Interviewer: What surface of the target does this nanobody cover?

Designer: The target is a T9SS type A sorting domain-containing protein from Dinghuibacter. The binder lies across several strands and their neighbouring loops, a largely hydrophobic patch with positive charges alongside. All structures and binding effects here are computed, not measured, however plausible they seem.

Interviewer: The target sequence is: MAPHRLYAQTSPLPNPDESEKVVKVYPVPAVTFVNFEFQKDYDKSNSLVIYNFIGKKVYETVSMPAKLTLNVSDYYRGLYIYQVRNKTGEIIDSGKFLVTK

The starting nanobody is: QVQLVESGGGLVQSGDSLRLSCTASGRTSGIVNMGWYRQAPGKRRELVADILITGMTFYADSVKGRFTISRDNTKDTVYLQMNSLKPEDTAVYYCNAFDNDEDEEYWGKGTQVTVSS

Predicted structure:
């Protein structure tokens, strides 16, 4: 069993090892903006889709920049899910973030 | 308050299947998603699969095509069907739920899945 102290096992959403992520998402929780920043293997044809907690698509782009800053001040508070896909449609990263007010 | 109870973990051989279940009880009306995370020794806890109240599903790349998350239409129970298991799937699997009305996240105690070669 992995040591509990290393990861604060009772924490809310996981804070995964950033060296293994393709895209770093911050801040979490987000208030006014959230950044999606490629850590490696950036390609101009990568796409980003964001869904709200009822599964509605609230953001989409087919050519995301290496660092995307998204204004979420008009988003309802709550849970959001993102998917980053390559040009062949394969998911290369996905995760969750929380918008708070 | 919500409680999550997992079941279905165990020791299996490479190529086998397992089905995990997780039942939420208590004040479940605000739960908008339930899902599964896993943590292998020496590794960070990672999202495996998630299902929204609407039925939309999300998967980690490493399990796509092999694992299926589903939800009981009338209950606060989710299932993770794990097919074609590999030794790298060995981990403690944790059920997770998020209550969007209360901004509360809930975790199960975890169930061990061990896949031998």
């Amino acid at each position: 069993m992995a040591p509990h102290r290393l990861y604060a096992q009772t924490s809310p959403l996981p804070n995964p090892d950033e060296s293994e992520k393709v895209v770093k998402v911050y801040p979490v929780p987000a208030v006014t903006f959230v950044n999606f920043e490629f850590q490696k293997d950036y390609d101009k044809s990568n796409s980003l889709v964001i869904y709200n907690f009822i599964g509605k698509k609230v953001y989409e782009t087919v050519s995301m920049p290496a660092k995307l800053t998204l204004n979420v001040s008009d988003y309802y508070r709550g849970l959001y899910i993102y998917q980053v896909r390559n040009k062949t449609g394969e998911i290369i990263d996905s995760g969750k973030f929380l918008v708070t007010k | 308050q919500v409680q999550l109870v997992e079941s279905g973990g165990g020791l299996v051989q490479s190529g086998d299947s397992l089905r995990l279940s997780c039942t939420a009880s208590g004040r479940t009306s605000g739960i908008v998603n339930m899902g599964w995370y896993r943590q292998a020794p020496g590794k960070r806890r990672e999202l495996v699969a998630d299902i929204l109240i609407t039925g939309m599903t999300f998967y980690a790349d490493s399990v796509k095509g092999r694992f299926t998350i589903s939800r009981d239409n009338t209950k606060d129970t989710v299932y993770l069907q794990m097919n074609s298991l590999k030794p790298e799937d060995t981990a403690v699997y944790y059920c997770n739920a998020f209550d969007n009305d209360e901004d509360e996240e809930y975790w199960g105690k975890g169930t061990q899945v061990t896949v031998s070669s």

Numbering runs sequentially along each chain, without an antibody scheme. We begin in the binder's CDR2, with the claim that F58Y improves binding. Agree or disagree?

Designer: Disagree; it is predicted to bind worse. F58 rests against the target's Y51, I81 and Q83, while the tyrosine variant has no reliable pose. The added hydroxyl may be hard to accommodate there.

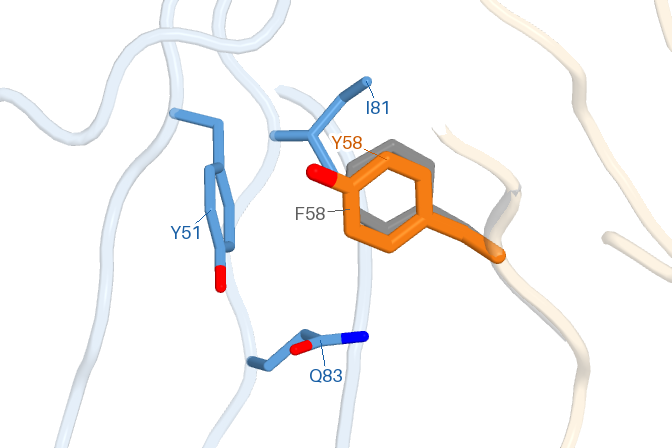
F58Y beside target Y51, I81 and Q83, overlaid on the earlier pose, with the old side chain gray, the new one orange and target residues blue. Dashes in these pictures mark polar contacts in a single prediction; only those that persist from model to model count as bonds in the text.

Interviewer: Which better describes F98L, in CDR3: a stronger binder or a weaker one?

Designer: A weaker one, by prediction. The binder's F98 touches the target's L79 and L98. Leucine is also hydrophobic, but yields no dependable pose, so the cause is unclear.

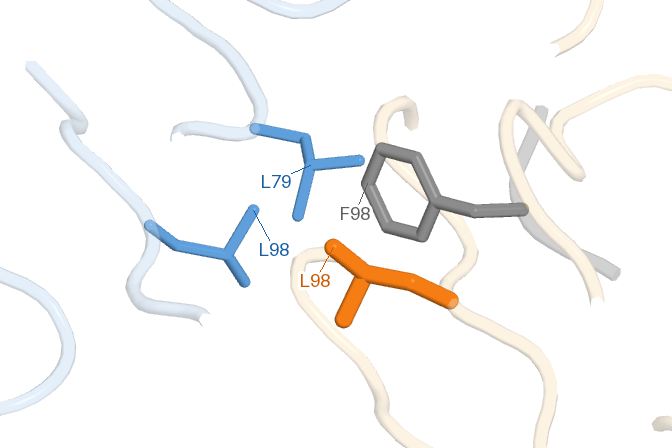
F98L with target L79 and L98.

Interviewer: Is L52Q, in CDR2, stronger or weaker than the working design?

Designer: Weaker, in the prediction. L52 leans on the target's I81, and with glutamine the binder cannot be placed with confidence. A polar amide probably suits that greasy neighbour poorly.

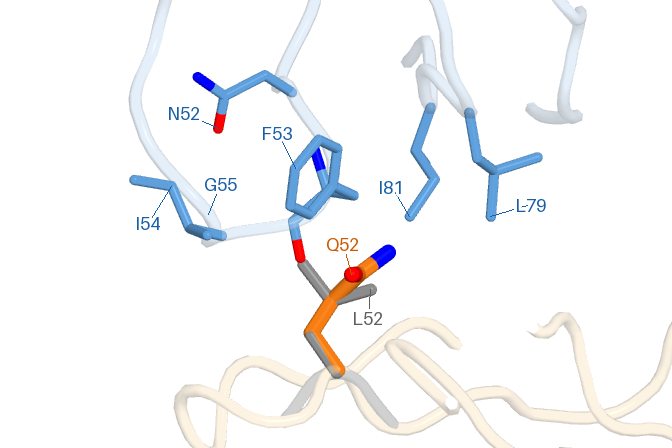
L52Q overlaid on the earlier pose, near target F53, I54 and I81.

Interviewer: Would N100Q, in CDR3, be a step backward?

Designer: More like standing still, as modelled. N100 touches the target's F53, bonds to the backbone of L79, and uses its own backbone to hydrogen-bond with R77. Glutamine keeps only that last link but, in a shifted pose, adds one to R77's backbone. The trade seems even, and N100 stays.

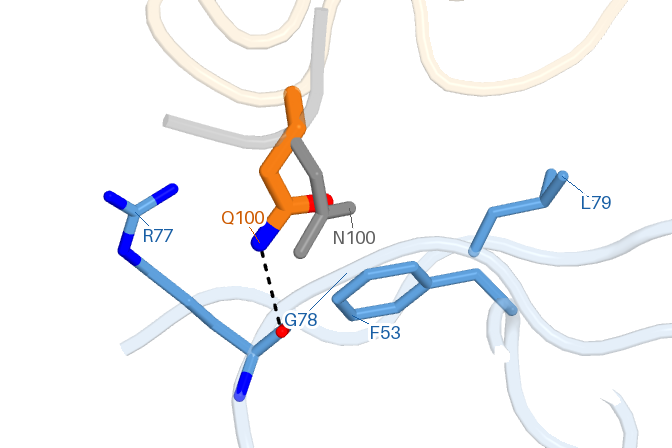
N100Q with target F53, R77, G78 and L79.

Interviewer: Would F58S be a gain or a loss?

Designer: A predicted loss. Serine is far smaller than the ring that meets the target's Y51, I81 and Q83, and no convincing pose emerges. Presumably it leaves that surface uncovered.

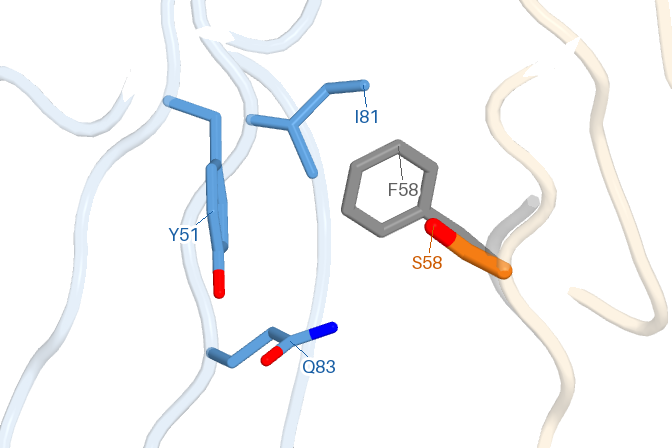
F58S with target Y51, I81 and Q83.

Interviewer: Tell me whether D103E, in CDR3, gains or loses affinity.

Designer: It gains predicted affinity and becomes the working design. Aspartate forms a salt bridge with the target's R77. Glutamate keeps it, also lies against R77 and L98, and hydrogen-bonds to T100. The pose moves, and the binder's N33 picks up a hydrogen bond to target K96. The extra carbon probably supplies useful reach with the same charge.

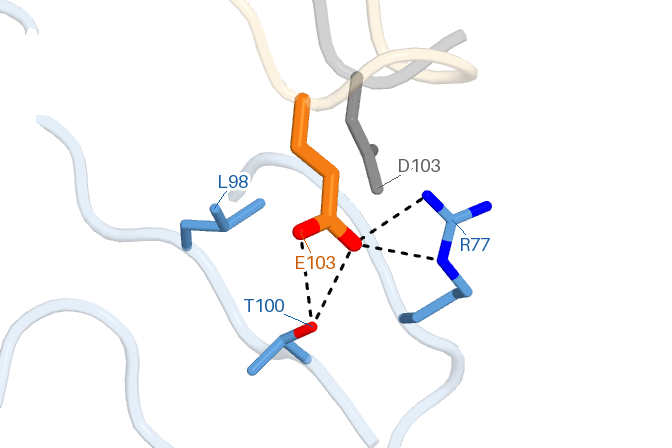
D103E with target R77, L98 and T100.

Interviewer: Suppose I claim that F58E improves on that design.

Designer: I disagree; it is predicted to bind far worse. F58 now contacts the target's Y51 and I81, and glutamate leaves the pose uncertain. Burying a charge there is likely costly. Together with tyrosine and serine, this suggests the site wants a large, nonpolar side chain.

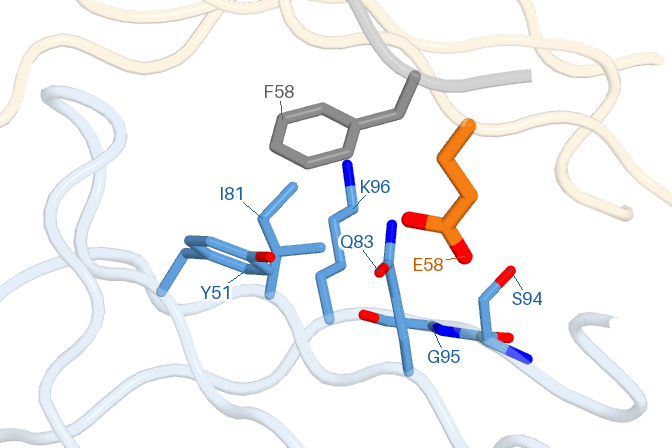
F58E with nearby target residues, including Y51, I81 and Q83.

Interviewer: Which describes L52S better, stronger or weaker?

Designer: Much weaker, as computed. In the working design, L52 nestles among the target's F53, I54 and I81. Serine, like glutamine, gives no trustworthy pose, which suggests that this cluster needs a hydrophobic partner.

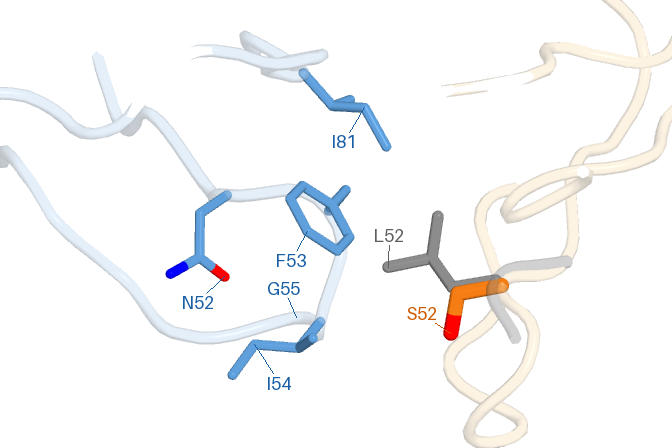
L52S overlaid on the earlier pose, near target F53, I54 and I81.

Interviewer: Is Y59E, also in CDR2, stronger or weaker?

Designer: Neither; it is predicted to be about on par. Tyrosine and glutamate both just graze the target's I91, so the new charge seems to have little to act on.

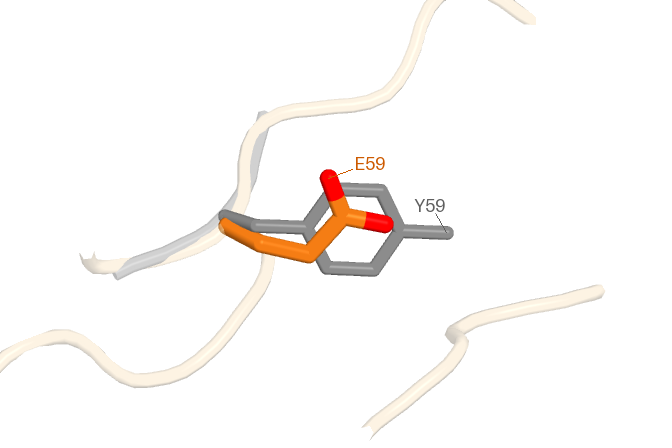
Y59E, with no target residue close enough to draw.

Interviewer: Would Y59M set the binder back?

Designer: No, predicted binding stays about level. The pose shifts, but methionine only brushes target I91, as tyrosine does. This position looks peripheral, and Y59 remains.

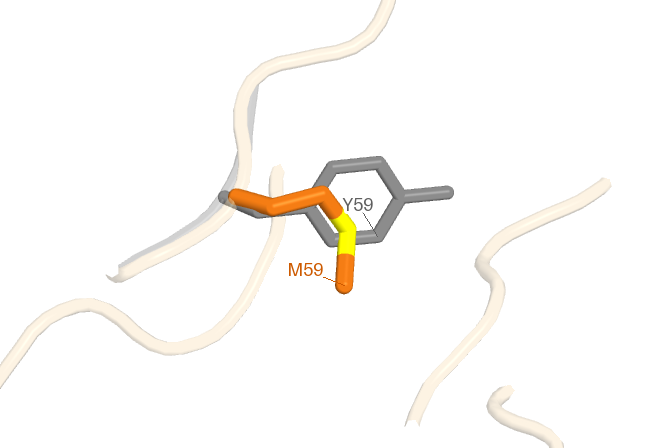
Y59M, with no target residue near enough to show.

Interviewer: Is V32S, in CDR1, a gain or a loss?

Designer: A loss, in the model. Both side chains touch the target's F53, but neighbouring contacts go: the binder's N33 loses target L79 and K96, and its L52 loses I81. Valine's branched shape may help seat the surrounding residues.

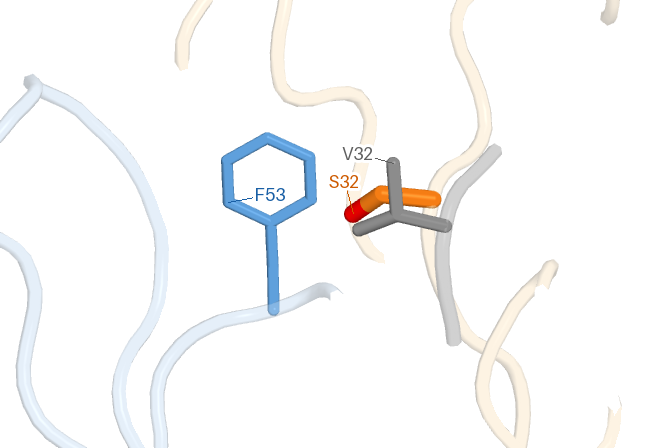
V32S with target F53.

Interviewer: Tell me whether N33L, next door, gains or loses affinity.

Designer: It is predicted to gain, and we carry it forward. Asparagine touches the target's L79 and hydrogen-bonds to K96, whereas leucine presses against both. The pose adjusts, and the binder's L52 leaves target I54. Lysine has a long hydrocarbon stem, so nonpolar contact with it and L79 plausibly outweighs the lost bond.

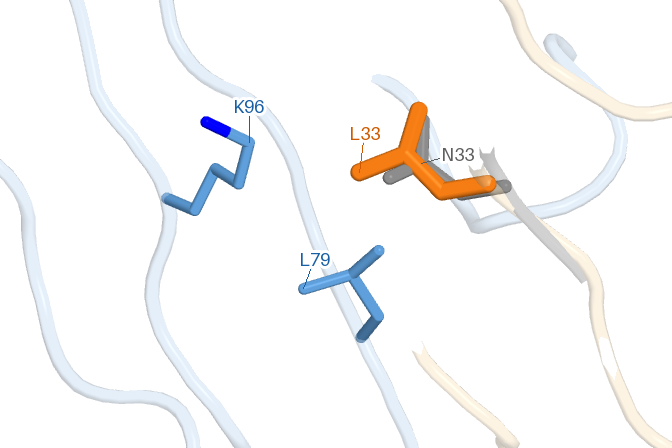
N33L with target L79 and K96.

Interviewer: My claim is that I53Y, in CDR2, makes a better binder. Agree?

Designer: Agree; it is predicted to bind far better, and joins the working design. The binder's isoleucine has no lasting contact, while tyrosine settles against the target's F53 and I54. Covering that hydrophobic loop may contribute.

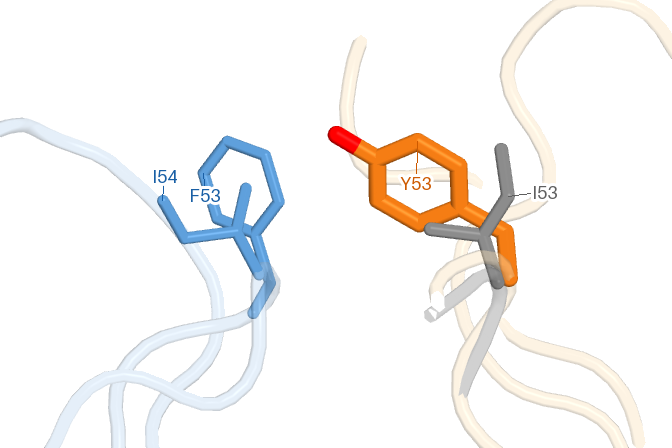
I53Y with target F53 and I54.

Interviewer: Which fits F98N, a stronger binder or a weaker one?

Designer: A stronger one, as modelled, so it is kept. Phenylalanine contacts the target's L79 and L98; asparagine contacts L79 and K96. The binder's V32 also reaches L79, and its E103 regains a hydrogen bond to T100. A small polar group may sit well near the lysine. The leucine substitution comes on an earlier design, though, so the two are not directly comparable.

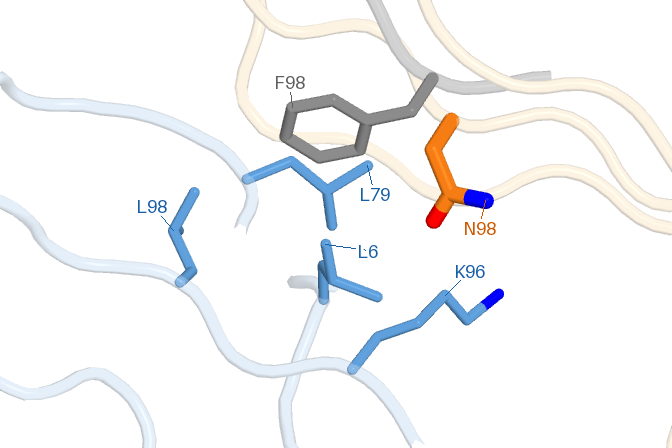
F98N with target L6, L79, K96 and L98.

Interviewer: Is the binder stronger or weaker with Y53R?

Designer: Neither; the prediction is about on par, and tyrosine stays. Arginine gives up steady contact with the target's F53 and I54, the pose shifts, and the binder's R44 comes near the like-charged target K21. The contacts do not explain the tie, and it cautions against crediting tyrosine's earlier gain to ring packing alone.

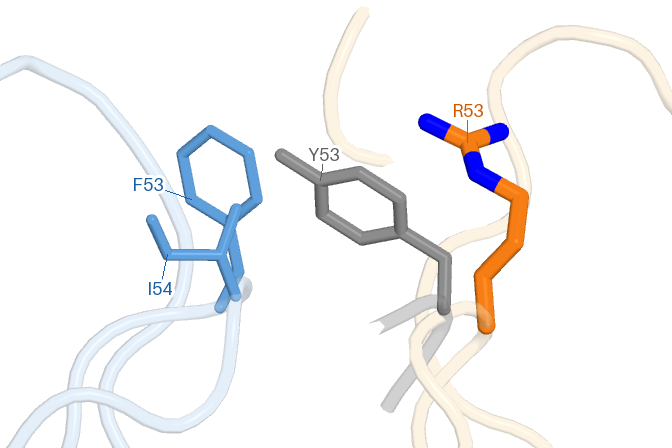
Y53R with target F53 and I54.

Interviewer: Would Y106I, in CDR3, be a step backward?

Designer: No, it roughly holds its ground in the prediction, and is not adopted. Neither residue has a persistent target contact. As the pose moves, the binder's E103 lets go of target R77, while its D101 swaps a backbone hydrogen bond with R77 for a salt bridge. One acid may be standing in for the other.

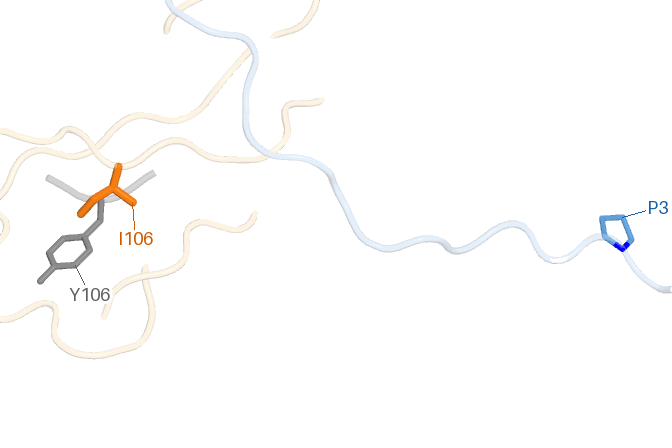
Y106I with target P3.

Interviewer: Would E105K, in the same loop, be a gain or a loss?

Designer: A predicted loss. Glutamate touches the target's L6 and forms a salt bridge with K96, which lysine hardly reaches. The pose shifts, and the binder's N96 and N98 also lose that lysine, while its D101 loses the backbone bond to R77. New salt bridges, from binder D50 to K96 and D101 to R77, evidently fail to compensate. Repulsion between the lysines is a likely cause.

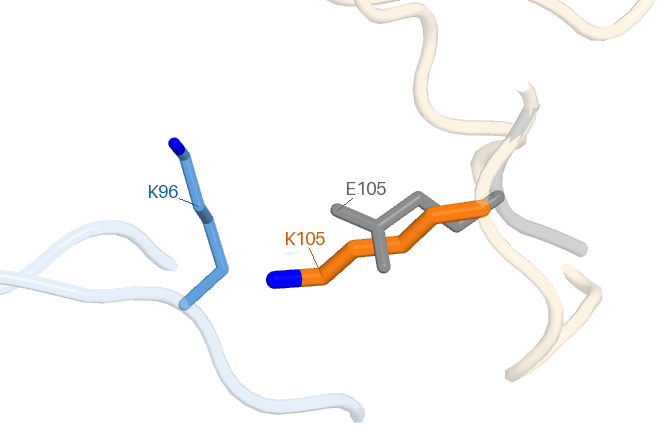
E105K with target K96, with the old binder laid onto the new pose.

Interviewer: Which design comes out best overall?

Designer: The one carrying D103E, N33L, I53Y and F98N. It is predicted to bind far better than the start, with a confidently modelled interface. Its sequence is: QVQLVESGGGLVQSGDSLRLSCTASGRTSGIVLMGWYRQAPGKRRELVADILYTGMTFYADSVKGRFTISRDNTKDTVYLQMNSLKPEDTAVYYCNANDNDEEEEYWGKGTQVTVSS

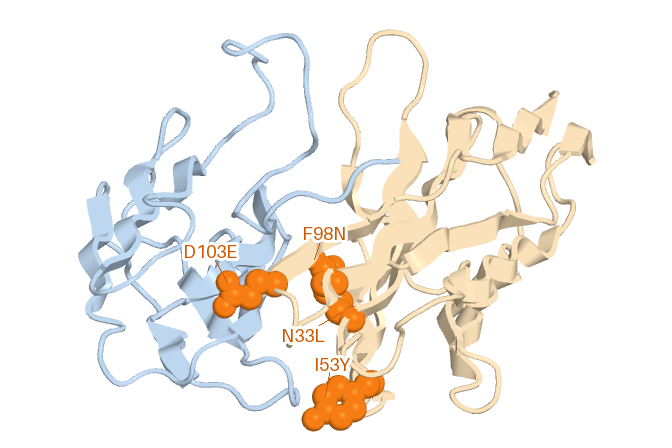
The final complex, with the target pale blue, the binder pale orange and side chains that differ from the start as orange spheres.

Interviewer: So what does this target want from a binder?

Designer: The predictions favor nonpolar cover for the target's Y51, F53, I54, L79 and I81, supplied by the binder's V32, L33, L52 and F58. At binder position 53, tyrosine does much better than isoleucine, though arginine roughly matches it.

Beside that patch, they favor acids facing the target's positive charges: binder E103 reaches R77 and, in the final model, R5, while E105 pairs with K96. Asparagine suits binder position 98 in this setting, and either amide serves at 100. Positions 59 and 106 tolerate the changes tried.

They argue against serine at binder position 32, polar replacements at 52 and 58, even tyrosine at 58, and a positive charge at 105, facing the target's K96.